# Designing a minibinder against a SpoVG family protein

A phenylalanine on a β-strand marked the binding site of the target, a SpoVG family protein from the bacterial candidate phyla. Two helices of an 80-residue minibinder lay against its ring.

Target sequence: MISYISEIQIIPVKPKAGIIAFASFVLNKDLFLGSIAVVTRPTGGFRLLYPTHKSGTKNFSIYHPINKKCAQEIENVIIKKFEEVMTHDRYSCYDPS

Starting binder sequence: MSERDRRFRREFNELMREFSEEFRREIPPDPESERLFRRFMAVSEREFQAFMRAKRPSDRSFRNFLFIKRLTFRDFMAMQ

This is the structural model for those sequences.
């Protein structure tokens, strides 16, 4: 097992510039990682954007995975959770608040 | 419950109050915005509990947790 990913949370937002939610999780029960954007693809499906910091004209990564298998595993579990959350919201329509 | 845990809870609650005050001030009342903000606050509480369940939270890791929470709030507000 390369990584243990847990405590996945999804914060839906009003869609803007392709961003539709933010995600967070805990890695290996050691590290809280958050502020990950869930972004629609023009061709369908979703991808992740890891947080950056703008300084002048440059964008700097605050953090990102450097292992391709780890990055894919994170993406898979976050998108699965995102779809579960969005499906639940769609079927939970009786509570108007 | 340790004194550190009480301090983290107090600081987190203060941050959530700060976010709520800014949201009320800056975002016009709207059922969808209110629903999304309630979700933001509920998820933030779950994230705090998840942070506290991790191996031995520290002052440094807690400051990083709050920093990330501030980034998420600013992004959330930009979507309103």
């Amino acid at each position: 097992m390369i990584s243990y990913i847990s405590e996945i949370q999804i914060i839906p937002v009003k869609p803007k510039a392709g961003i539709i939610a933010f995600a967070s999780f805990v890695l290996n029960k050691d590290l809280f990682l958050g502020s990950i954007a869930v972004v629609t693809r023009p061709t369908g499906g979703f991808r992740l954007l890891y947080p950056t910091h703008k300084s002048g004209t440059k964008n700097f990564s605050i953090y990102h995975p450097i292992n391709k298998k780890c990055a894919q595993e994170i993406e898979n579990v976050i998108i699965k959770k995102f779809e579960e959350v969005m499906t639940h919201d769609r079927y939970s329509c009786y509570d108007p608040s | 419950m340790s004194e550190r845990d009480r301090r983290f809870r107090r600081e987190f609650n203060e941050l959530m109050r700060e976010f709520s005050e800014e949201f009320r001030r800056e975002i016009p009342p709207d059922p969808e915005s209110e629903r999304l903000f309630r979700r933001f606050m509920a998820v933030s509480e779950r994230e705090f509990q998840a942070f506290m369940r991790a191996k031995r939270p520290s002052d440094r890791s807690f400051r990083n947790f709050l920093f990330i929470k501030r980034l998420t709030f600013r992004d959330f507000m930009a979507m309103q």

That residue, target F32, shared the strand surface with I11 and F22, while nearby loops carried the charged E7, K14 and D30. Each variant was compared with its parent, the best design at that point. All structures and outcomes here came from model predictions, and none was checked by experiment.

## 1. K55D and M79W

Together, K55D and M79W gave a large predicted loss. Binder loop residue K55 had formed a salt bridge with target D30 and a backbone hydrogen bond with K29. Aspartate kept neither, plausibly because D30 repelled it. On helix 3, W79 retained methionine's contacts with target V13, K16 and I19 and added hydrogen bonds to the K14 and K16 backbones. Neither mutation's effect was isolated.

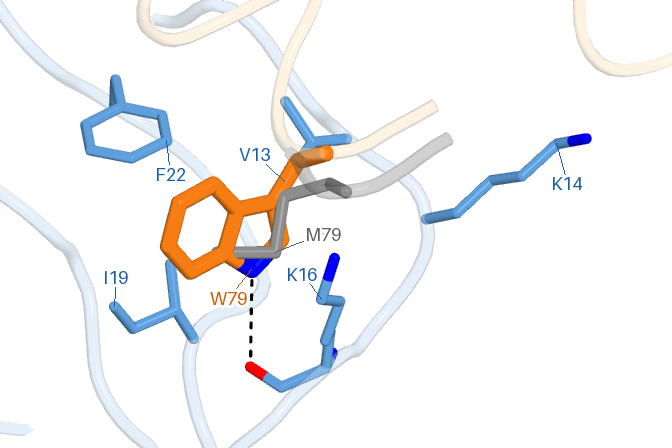
M79W near target V13, K14, K16 and I19, with the old side chain gray, the new one orange and target residues blue. Only one of the repeated predictions is pictured each time, with dashes for its possible hydrogen bonds; only those that persist from model to model count as bonds in the text.

## 2. Q80D

Q80D, at the binder's C-terminus, came out far behind in the prediction. Glutamine had only grazed target K14, and aspartate found no lasting partner. So small a contact change did not explain the result.

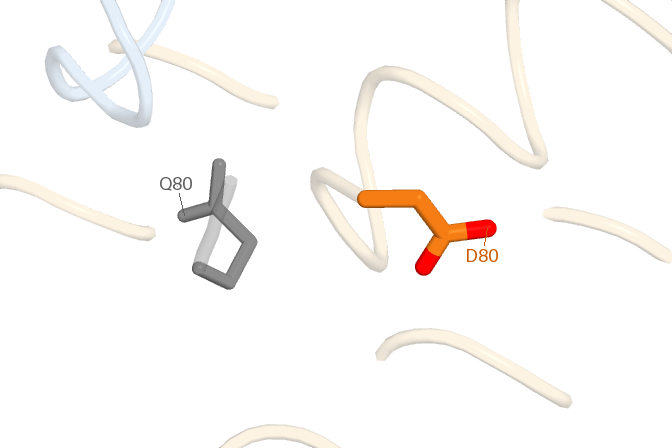
Q80D, with the old binder superimposed on the new pose.

## 3. L36M and E47K

Pairing L36M with E47K on helix 2 brought a large predicted loss, and the binder could no longer be placed reliably. L36 had rested against target P12, V13 and K14, while E47 had touched target Q9 and F32 and hydrogen-bonded to S24. The charge reversal may have disrupted that polar contact, although methionine could also have contributed.

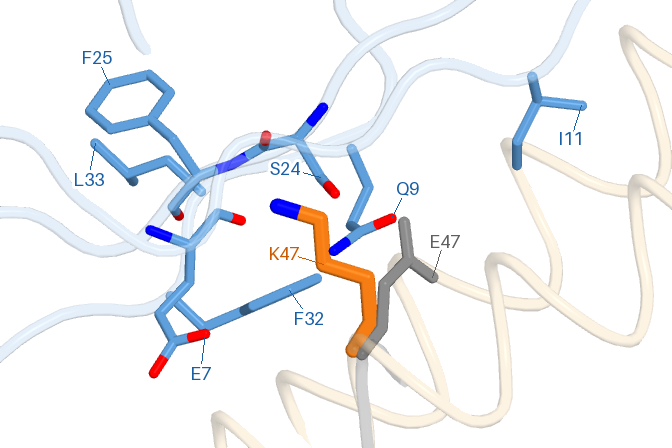
E47K overlaid on the parent's pose, near target Q9, S24 and F32.

## 4. K69W

With K69W on helix 3, the design fell far behind in the prediction. Lysine had scarcely reached target I11. Tryptophan lay against both I11 and F32, and binder F76 also met I11. However, helix 2 lost contacts from L36 to target K14 and from R46 to target Q9, along with E47's hydrogen bond to target S24. The bulky ring may have made room for itself at that helix's expense.

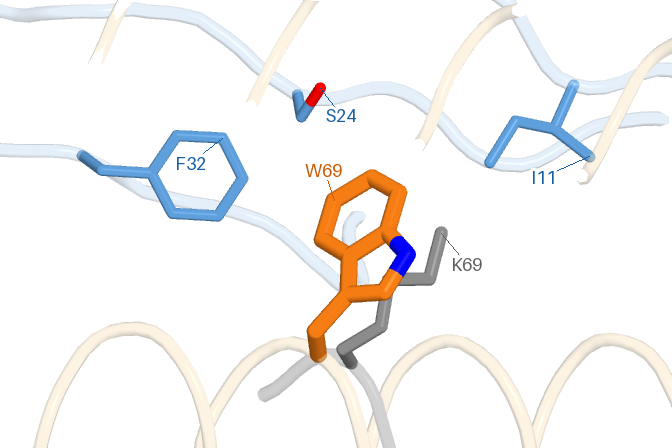
K69W beside target I11, S24 and F32.

## 5. K55G

K55G produced a large predicted loss. The salt bridge to target D30 and the backbone hydrogen bond to K29 both disappeared, leaving a faint touch on K29. Glycine removed the positive charge and probably loosened the binder's loop.

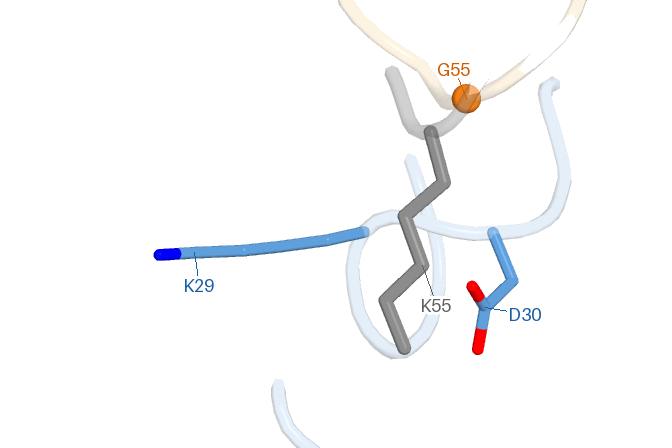
K55G beside target K29 and D30.

## 6. K55R

K55R came out ahead in the prediction and became the parent. Arginine preserved lysine's salt bridge to target D30 and backbone bond to K29, and added a hydrogen bond to the N28 backbone. Alongside the aspartate and glycine variants, this suggested a preference for positive charge here, with arginine's broad guanidinium group able to serve an extra partner.

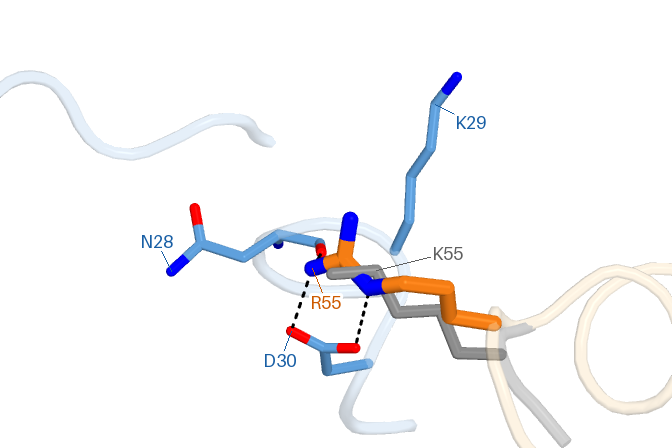
K55R beside target N28, K29 and D30.

## 7. R53M

A predicted loss followed R53M on helix 2. Arginine had formed a salt bridge with target E7, whereas methionine made no persistent contact. A long but neutral side chain apparently could not replace the charge pair.

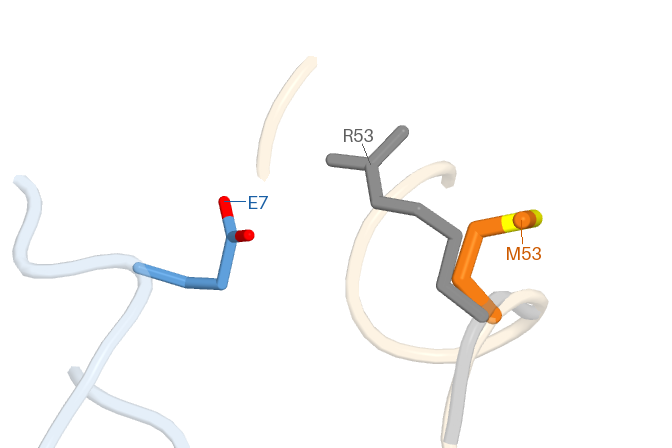
R53M near target E7.

## 8. I68P

I68P finished far behind in the prediction. Isoleucine had sat against target F32 and G34, but the variant had no dependable placement on the target. Proline lacks the backbone hydrogen that a helix uses for bonding, so it probably distorted helix 3.

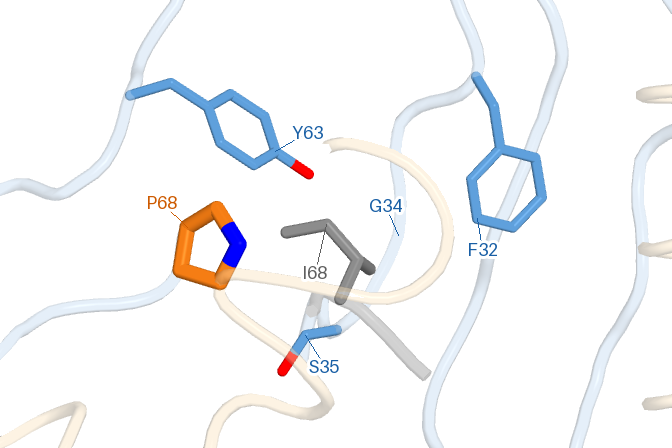
I68P overlaid on the parent's pose, near target F32, G34 and S35.

## 9. R39Y

R39Y on helix 2 left the prediction about level and was not kept. Tyrosine maintained the contact with target P12 but gave up the salt bridge to D89. Either that charge pair mattered little or the ring compensated for it.

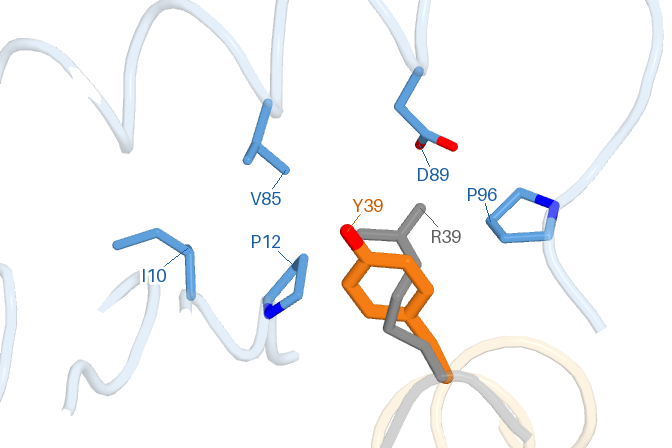
R39Y near target P12, V85 and D89.

## 10. R46F

R46F, also on helix 2, came out behind in the prediction. Phenylalanine still leaned on target Q9 but could not reproduce arginine's hydrogen bond to it. The glutamine seemed to prefer a polar partner.

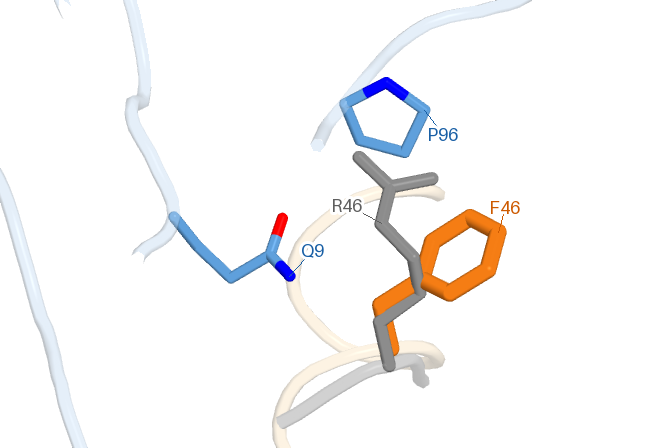
R46F near target Q9 and P96.

## 11. I68L

I68L yielded a predicted gain and was carried forward with K55R. Leucine stayed against target F32 but no longer met G34. Farther along helix 3, T72 gained contact with target F22, while D75 lost a hydrogen bond to target S35. Leucine generally suits helices better than isoleucine, and far better than proline, so it may have helped this one settle onto the strands.

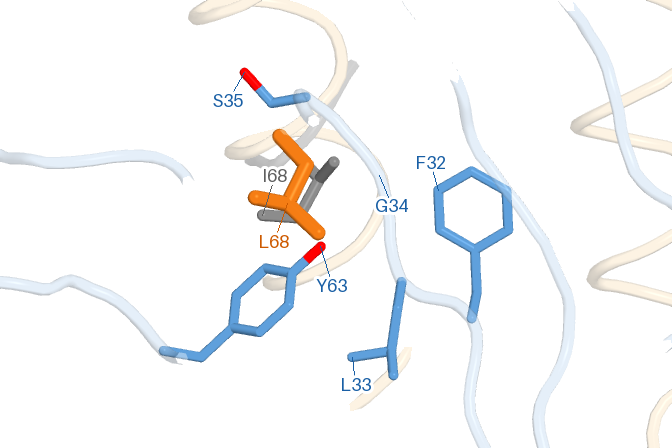
I68L beside target F32, L33, G34 and S35.

## 12. F40L

The prediction was essentially unchanged by F40L, so the parent stayed. Both side chains reached target I11 from helix 2, suggesting that this hydrophobic contact did not require an aromatic ring.

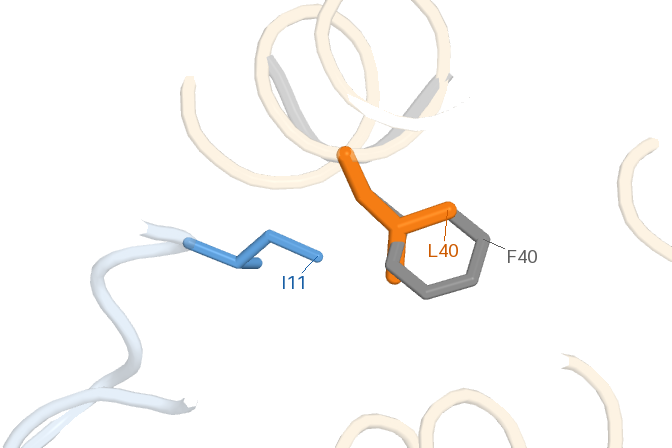
F40L beside target I11.

## 13. R38N and V43I

R38N with V43I, both on helix 2, roughly tied with the parent in the prediction and was not retained. Neither residue at position 38 engaged the target consistently. Isoleucine covered target Q9 and I11 as valine had, and binder L36 lost touch with target V13. The added bulk brought no evident benefit.

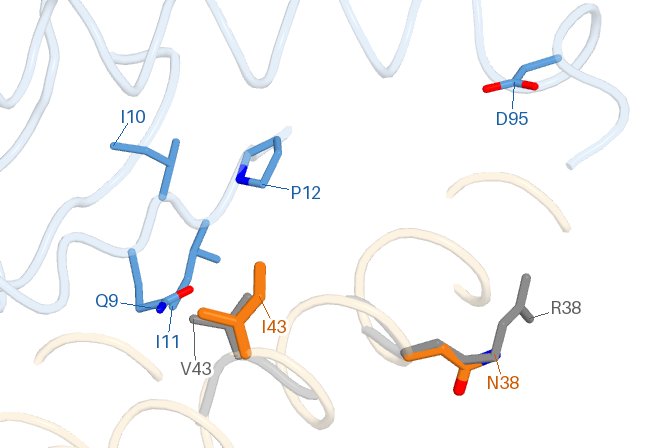
V43I and R38N, with target Q9, I11, P12 and D95.

## 14. A54D

A54D in the binder's loop led to a large predicted loss. Alanine had brushed target K29 and D30, whereas aspartate held no stable contact. Its neighbor R55 also lost its bonds to target N28, K29 and D30. A negative charge near D30 probably pushed the loop away.

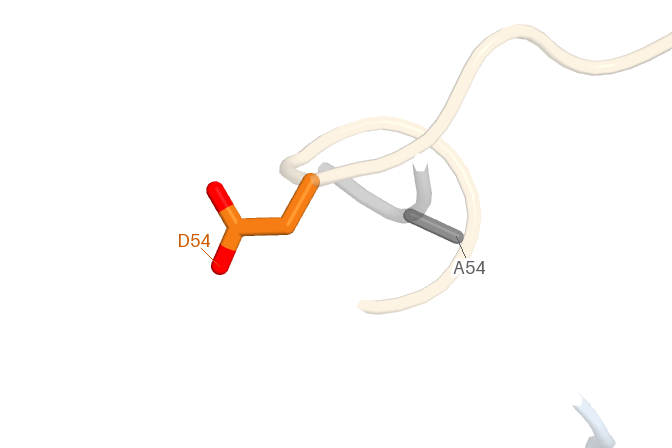
A54D, with the old binder superimposed on the new pose.

## 15. L71Q and Q80D

Combining L71Q and Q80D put the design behind in the prediction. On helix 3, glutamine traded leucine's light touches on target S35, P51 and I62 for a hydrogen bond to the T52 backbone. Position 80 still only skimmed target K14.

Binder L68 gained contact with target S35 and P51, and R55 settled against target D30 but lost its bond to N28. Binder L36 and R39 slipped off target V13 and P12, respectively. Q80D had been costly alone in an earlier parent, so L71Q was not necessarily responsible.

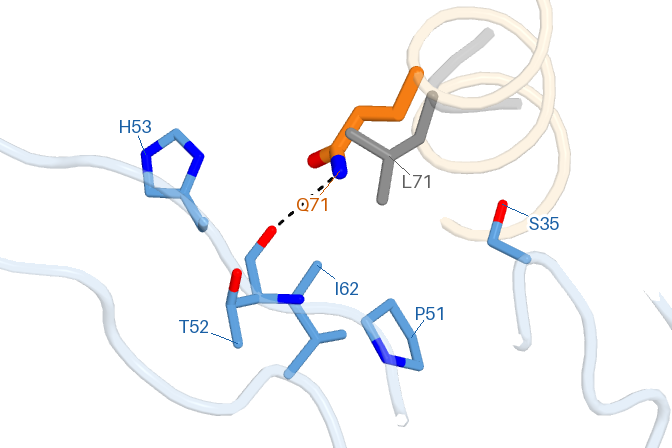
L71Q near target S35, P51, T52 and I62.

## 16. A54L and D75L

A54L and D75L together delivered a predicted gain, and both were kept. Where alanine had hardly reached the target, L54 nestled against V26, K29, D30 and L31. On helix 3, L75 lay against target F22 as aspartate had, and binder F76 gained contact with target I11. Leucine plausibly suited both nonpolar surfaces, but neither mutation was tried alone.

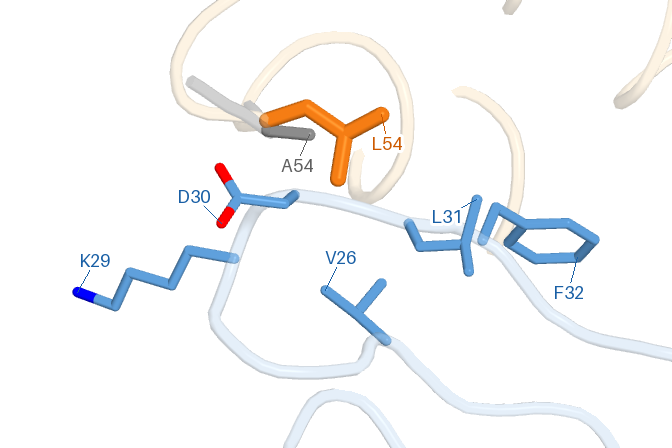
A54L among target V26, K29, D30 and L31.

## What the target wanted from a binder

The best design carried A54L, K55R, I68L and D75L. It came out far ahead of the start in the prediction, with a confidently modelled interface.

Final binder sequence: MSERDRRFRREFNELMREFSEEFRREIPPDPESERLFRRFMAVSEREFQAFMRLRRPSDRSFRNFLFLKRLTFRLFMAMQ

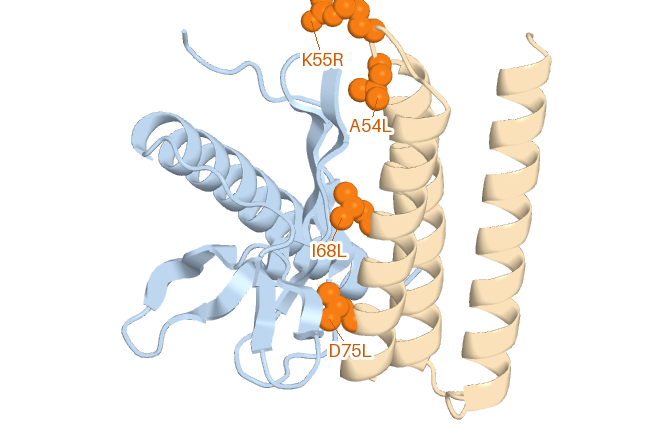
The final complex, with the target pale blue, the binder pale orange and side chains changed from the start as orange spheres.

The predictions favored hydrophobic side chains over the target's strands: leucine at binder position 68 against F32 and, as a pair, leucines at 54 against V26 and L31 and at 75 against F22. Either phenylalanine or leucine served at 40, against target I11.

Around that core, they favored arginine at binder positions 55, 53 and 46, facing target D30, E7 and Q9, respectively. Binder L36 and E47 remained on target P12–K14 and S24, although their separate importance was unresolved. Positions 38, 39 and 43 tolerated the mutations tried.

The predictions argued against acidic residues facing target D30, glycine at binder position 55, proline at 68, tryptophan at 69 and aspartate at 80. New contacts were no guarantee of a predicted gain, particularly when established ones on helix 2 or the following loop were lost.